# A minibinder against a putative pre-16S rRNA nuclease

The target was the putative pre-16S rRNA nuclease of Bifidobacterium longum subsp. infantis.

Target sequence: MVWLGVDLGNARVGLALSDPELTFAHPAGNIHVAGDYFFAIDEVLNVIEDEHVDHVIVGLPLQMDGTEGKSAKKARRWAANLEKRLQAESEDSDSTEYQIPQVSLIDERLTTVSAHRQLFEAHKASNKHRPVVDQQSAVVILQTALDRTRE

Starting binder sequence: DEELKEEFEEFKELYKERFEKKKDYFKNRFKNNKILRKAGFESIEEVFEYLEEIMEIMALIKYERYKEELQ

In silico complex, binder last:
Amino acid sequence: MVWLGVDLGNARVGLALSDPELTFAHPAGNIHVAGDYFFAIDEVLNVIEDEHVDHVIVGLPLQMDGTEGKSAKKARRWAANLEKRLQAESEDSDSTEYQIPQVSLIDERLTTVSAHRQLFEAHKASNKHRPVVDQQSAVVILQTALDRTRE
Amino acid sequence: DEELKEEFEEFKELYKERFEKKKDYFKNRFKNNKILRKAGFESIEEVFEYLEEIMEIMALIKYERYKEELQ
């Protein structure tokens, strides 16, 4: 069972997945959205099923002072919608061993540092890895959550 | 100042040790599952290069958090 990291963006939803031992996050693709990341719900559900995800970590874009703006409230609504969809799928299952994947939000301020910017600047000149670079926020979000399970 | 530099290097070594234990996992995942190729990687060498860069970022995040806690 692995964990899924989600970076909600207006153009793309970035995905990351863990190894089964919850040690490392890696990029797991982008979902292209037309300005509204609610369109990504169905594809995220497919990834959860296909990769046997049991925890979903969604980035929470708090304001710098820790308060919730419109972006954070929208992210919470997205996570709640995902939870409803996962609950509905469990109710259609005949398996007594099915467990609903957990959905959690993580403060994105924990993932934002000046060094993160330096890596982006060093690799932006090369288009060679552009799709993978766009997934970096999801990787950092998930890795932060994984590291916290080891503290 | 030199003590803080040592802490940063310790965070980097922690991630490197974890990564070495996972290299076979990533090799097998790249071979047997398309998820890494769908993410945009064309070779396992690209995966290792990317993850090494991520480890540097994560070490710096931990280091900056450590510094903030000391204040």

All structures, and all judgments of whether a mutation strengthened, weakened or preserved binding, were computed rather than measured.

## Around the target strand from T23 to A28

The starting design served as the current lead. The first variant carried F19V, in the binder's first helix, where the phenylalanine rested against target F24. The mutation was computed to be unfavorable. Valine still touched F24, but contacts elsewhere shifted, and binder Y15 no longer lay against target D147. The smaller, branched side chain may have supported the surrounding interface less well.

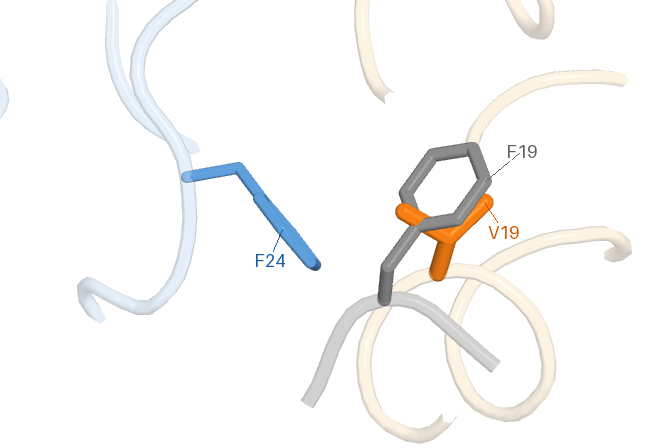
F19V beside target F24, with the old side chain in gray, the new one in orange and the target residue in blue. In every panel, a dashed line is a polar contact in that particular model; a bond that most other predictions lack is treated as absent in the text.

In the binder's second helix, L36Q replaced a leucine that leaned on target H26. The result was a predicted loss. Glutamine found no steady partner on the target, and nearby binder A39 came away from target A28. A polar amide was probably a poor substitute for a hydrocarbon surface against the histidine.

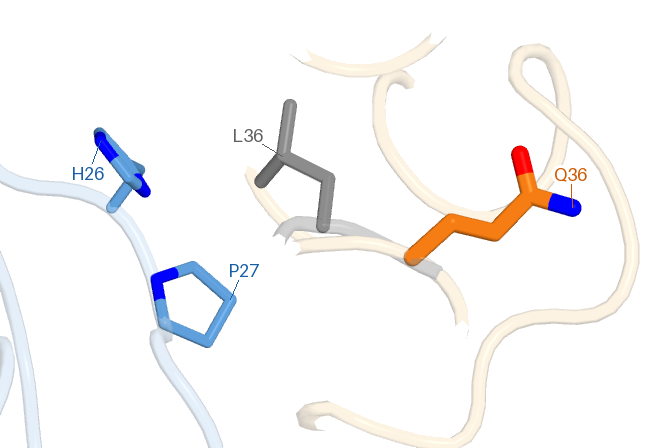
L36Q with target H26 and P27.

I35F enlarged the neighboring binder residue, which touched target L17 and A28. Predicted binding was essentially unchanged, and the mutation was not kept. The ring retained those partners and also reached target V47 and E51, while binder N33 gained a hydrogen bond to E51. There seemed to be room for a larger hydrophobic group here, but little reward for filling it.

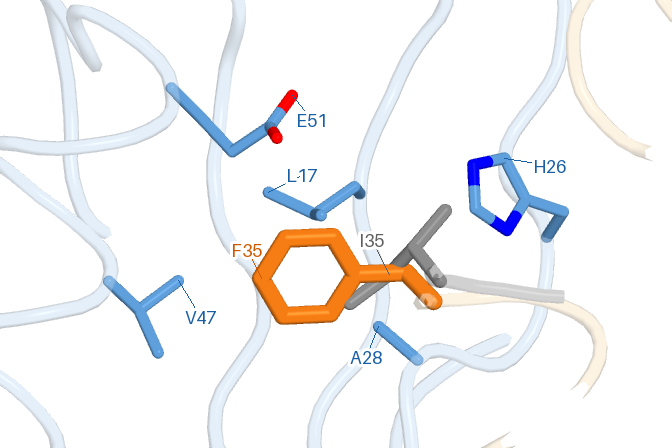
I35F among target L17, H26, A28, V47 and E51.

Binder F41, in the loop after the second helix, sat against target P27 and V132. Its mutation, F41W, brought a predicted loss. Tryptophan met the same residues, but in the binder's first helix R18 lost contact with target T23 and F24, and K22 with F24. Accommodating the larger ring may have shifted the binder at a cost that new contacts elsewhere did not repay.

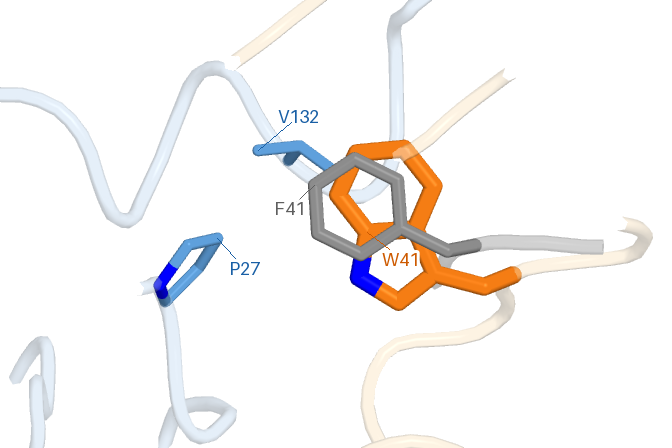
F41W next to target P27 and V132.

K22I changed a first-helix lysine that lay along target D19, E21, T23 and F24 and formed salt bridges with the acidic pair. This variant was computed to be unfavorable. Isoleucine touched only F24. The missing salt bridges were the likely cause, since lysine offers both a hydrocarbon stem for packing and a positive tip suited to this acidic loop.

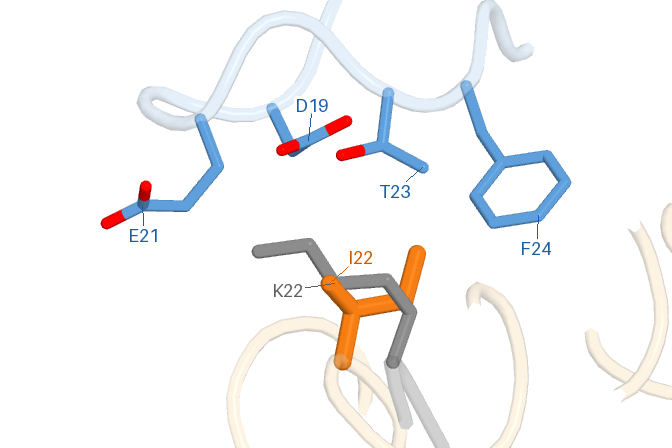
K22I with target D19, E21, T23 and F24.

One helical turn farther along, F26K replaced a binder ring nestled against target F24 and H26. A large predicted loss followed. The variant could not be placed reliably on the target, so its contacts could not be interpreted. Presumably the phenylalanine anchored a cluster of rings, where a flexible, charged side chain would fit poorly and be costly to bury.

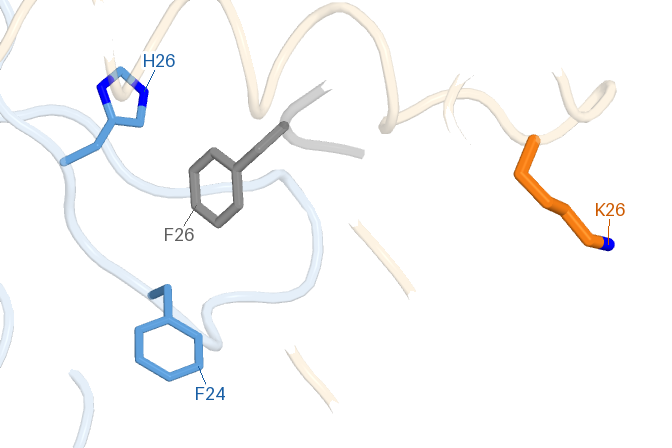
F26K, with the variant laid onto the earlier design's pose, near target F24 and H26.

## The target's helical face and its border with the strand

With the starting design still the current lead, Y50K altered a tyrosine in the binder's third helix that contacted target P27 and V132. The mutation was computed to be unfavorable. Lysine kept V132 and formed a hydrogen bond with target Q136, but left P27, and the binder's first helix lost packing around target E21 and T23. The new bond apparently did not compensate for placing a charge against a largely nonpolar patch.

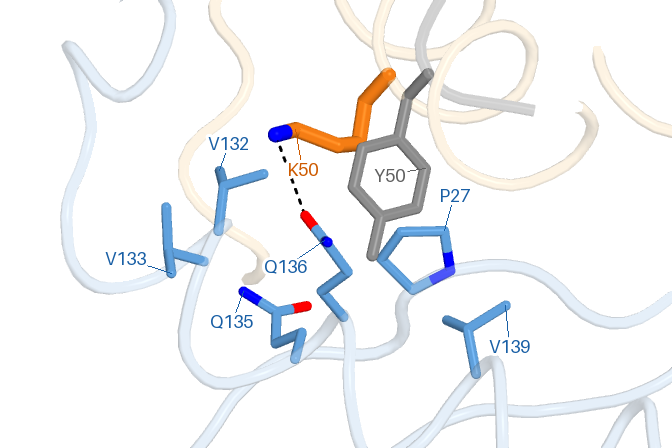
Y50K among target P27, V132, V133, Q135, Q136 and V139.

E53D shortened a third-helix glutamate that touched target H123 and shared a hydrogen bond with it. The change was computed to be neutral and was not adopted. Aspartate remained against H123 without the hydrogen bond, which suggested that this bond contributed little.

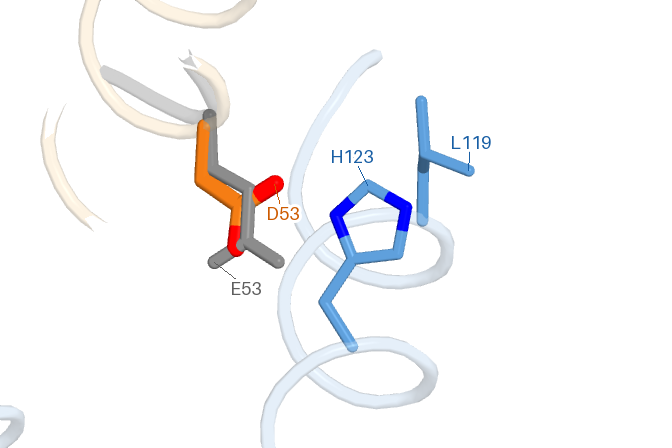
E53D beside target L119 and H123.

Near the end of the same helix, R65P replaced an arginine resting on target L110. This gave a predicted loss. Proline made no lasting contact with the target, and distant interactions also changed, including those of binder Y15 and R18 with target D147. Because proline cannot donate a backbone hydrogen bond, distortion of the helix may have mattered more than the L110 contact itself.

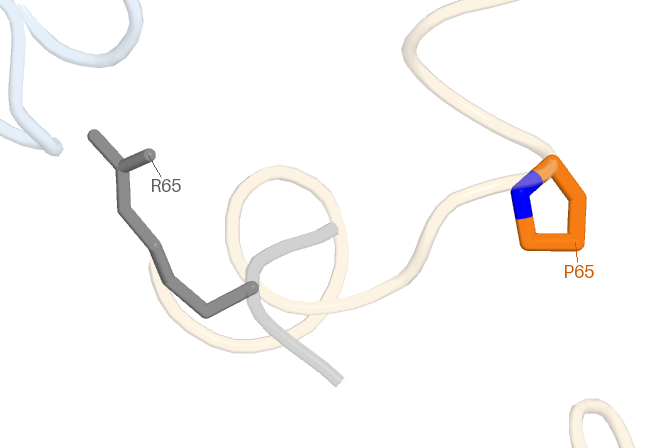
R65P, with the old binder laid onto the new pose and no target residue close enough to be drawn.

Binder A39, in the second helix, fitted against target P27 and A28 and made a backbone hydrogen bond to target Q135. A39N was computed to be unfavorable. Asparagine formed hydrogen bonds with Q135 and the backbone of target P27 and G29, but gave up alanine's close fit, and binder I35 lost target L17. Polar groups must shed water to bond at an interface, and that cost, together with the added bulk, may have outweighed the new bonds.

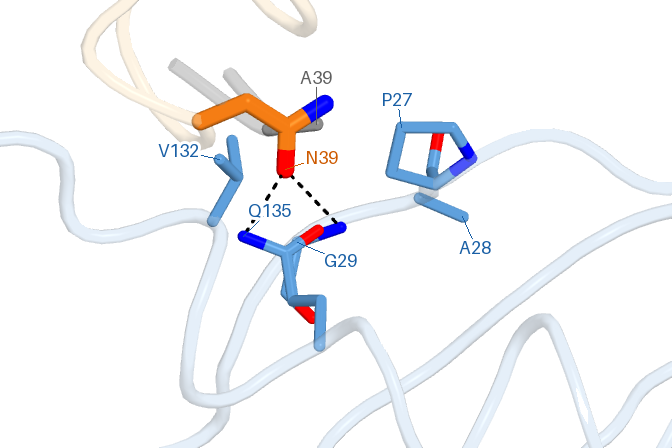
A39N with target P27, A28, G29, V132 and Q135.

Y50V returned to the binder tyrosine that lay against target P27 and V132. Predicted binding stayed about level with the current lead, which was retained. Valine touched only V132, while binder I54 picked up the contact with P27. Set beside the lysine variant, this suggested that the site tolerated a smaller side chain more readily than a charged one.

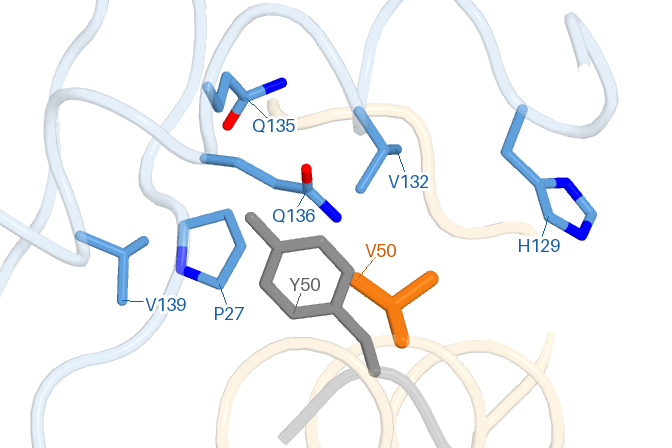
Y50V among target P27, H129, V132, Q135, Q136 and V139.

## Charged side chains facing target E51, V113 and H123

R29K exchanged a first-helix arginine that lay on target H26, hydrogen-bonded to it and formed a salt bridge with target E51. Neither a gain nor a loss was predicted, and arginine stayed. Lysine preserved only the hydrogen bond to H26, while binder N33 formed one with E51. Either the salt bridge was worth little or the new bond made up for it.

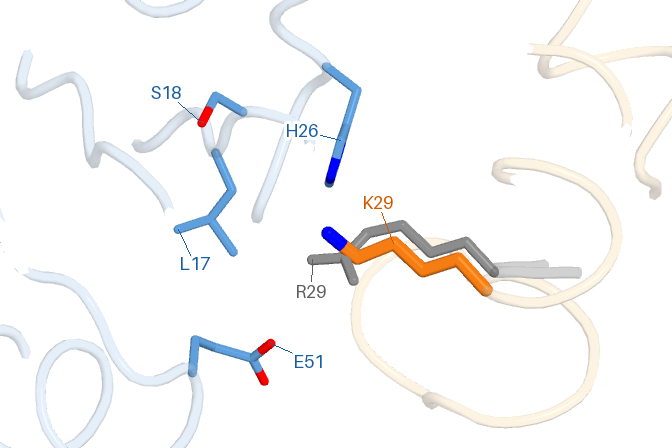
R29K with target L17, S18, H26 and E51.

In the binder's third helix, E64D shortened a glutamate that touched target V113. The outcome was a predicted loss. Aspartate had no persistent contact with the target, and the other contacts were unchanged. With the charge conserved, the likely difference was reach, as glutamate's extra methylene could lie against the valine.

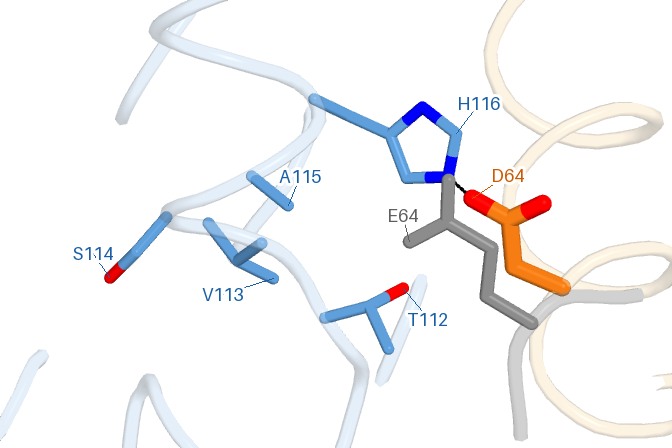
E64D near target T112, V113, S114, A115 and H116.

E64L put a hydrophobic side chain in place of the same glutamate beside target V113. It too was computed to be unfavorable. Leucine failed to settle against the target, and binder I61 moved from target T111 and V113 to H116. Together, the variants at this position suggested that neither charge nor hydrophobicity alone sufficed, and that glutamate's long, flexible stem and polar end suited the site.

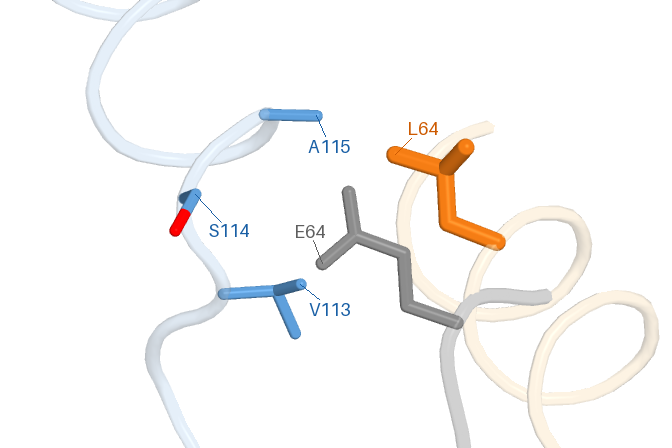
E64L near target V113, S114 and A115.

E53K reversed the charge of the binder glutamate that hydrogen-bonded to target H123. The variant was computed to bind about as well as the current lead and was not carried forward. Lysine only grazed target L119 and H123. Since both shortening and charge reversal were tolerated, this position probably contributed little to predicted binding.

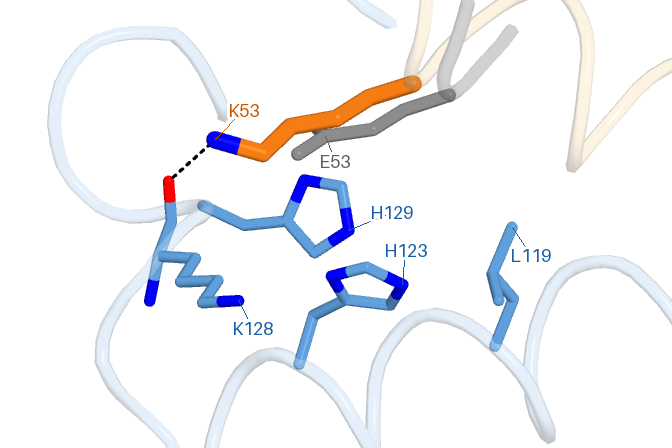
E53K with target L119, H123, K128 and H129.

## The patches beside target P27 and T23

Y50F removed the hydroxyl from the binder tyrosine that contacted target P27 and V132. The mutation was computed to be favorable, and this variant became the current lead. Phenylalanine kept P27 and settled against target Q135, Q136 and V139, while binder L36 reached P27 and binder E53 formed a hydrogen bond with Q136. With no hydroxyl to satisfy, the ring could probably sit more snugly between strand and helix. That reading also fitted the other substitutions, since lysine brought a charge and valine was nonpolar but filled less space.

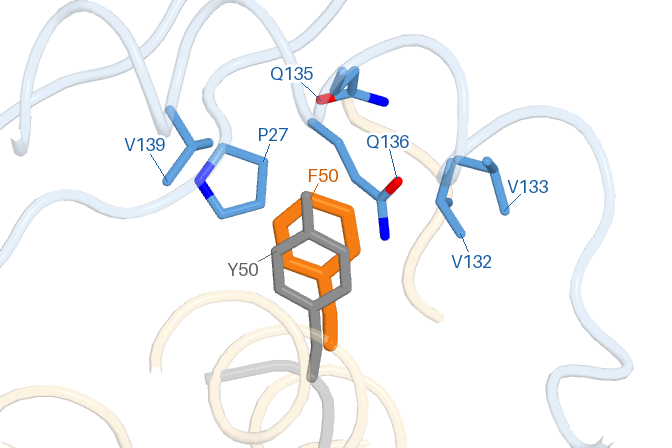
Y50F among target P27, V132, V133, Q135, Q136 and V139.

R18L was made on the lead carrying Y50F. This first-helix arginine lay against target T23 and F24, formed a salt bridge with target D147 and sat close to the like charge of target R150. The result was a predicted gain, and the mutation was kept. Leucine gave up the salt bridge, held on to T23 and F24, and nestled against R150. Relief of charge repulsion, along with the added nonpolar contact, probably outweighed the lost ion pair.

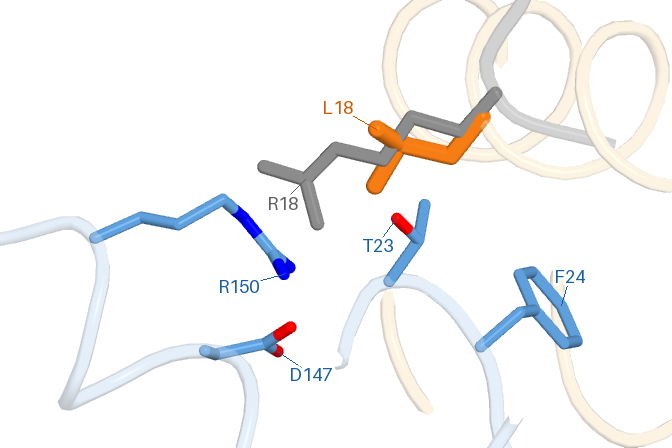
R18L with target T23, F24, D147 and R150.

## The interface as a whole

The best design carried R18L/Y50F. It showed a large predicted gain over the starting design, and its interface was modelled with confidence.

Final binder sequence: DEELKEEFEEFKELYKELFEKKKDYFKNRFKNNKILRKAGFESIEEVFEFLEEIMEIMALIKYERYKEELQ

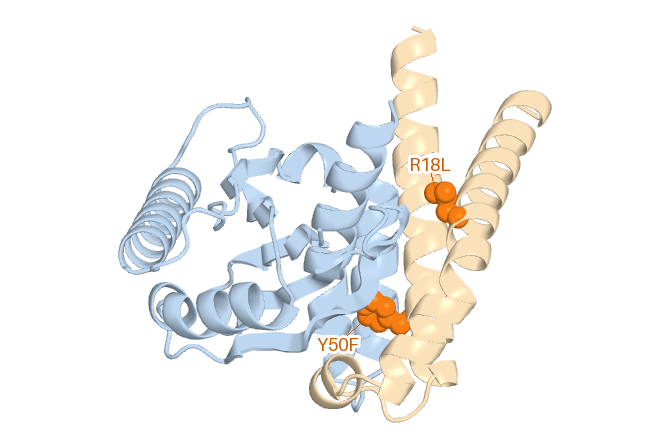
The final complex, with the target in pale blue, the binder in pale orange and the side chains changed by R18L/Y50F as orange spheres.

The predictions favored nonpolar cover for the target strand from T23 to A28. On the binder, that meant phenylalanine at 19, 41 and especially 26, leucine at 36 and a small alanine at 39. They also favored a ring without a hydroxyl at binder position 50, between target P27 and the helix bearing V139, and an uncharged, hydrophobic side chain at 18, beside target R150. Charged residues were preferred at binder K22, facing the target's acidic loop, and at binder E64, which reached target V113. Binder positions 29, 35 and 53 tolerated the substitutions tried. Binder I54, I57, M58 and I61 lined the target's helical face, but their importance was not tested.

The predictions disfavored a positive charge at binder position 26 or 50, polar amides at 36 and 39, a smaller side chain at 19, a bulkier ring at 41 and proline at 65. Additional hydrogen bonds or contacts did not by themselves bring a predicted gain. Both favorable mutations instead removed a polar or charged group from a site where a nonpolar side chain could preserve and extend the packing.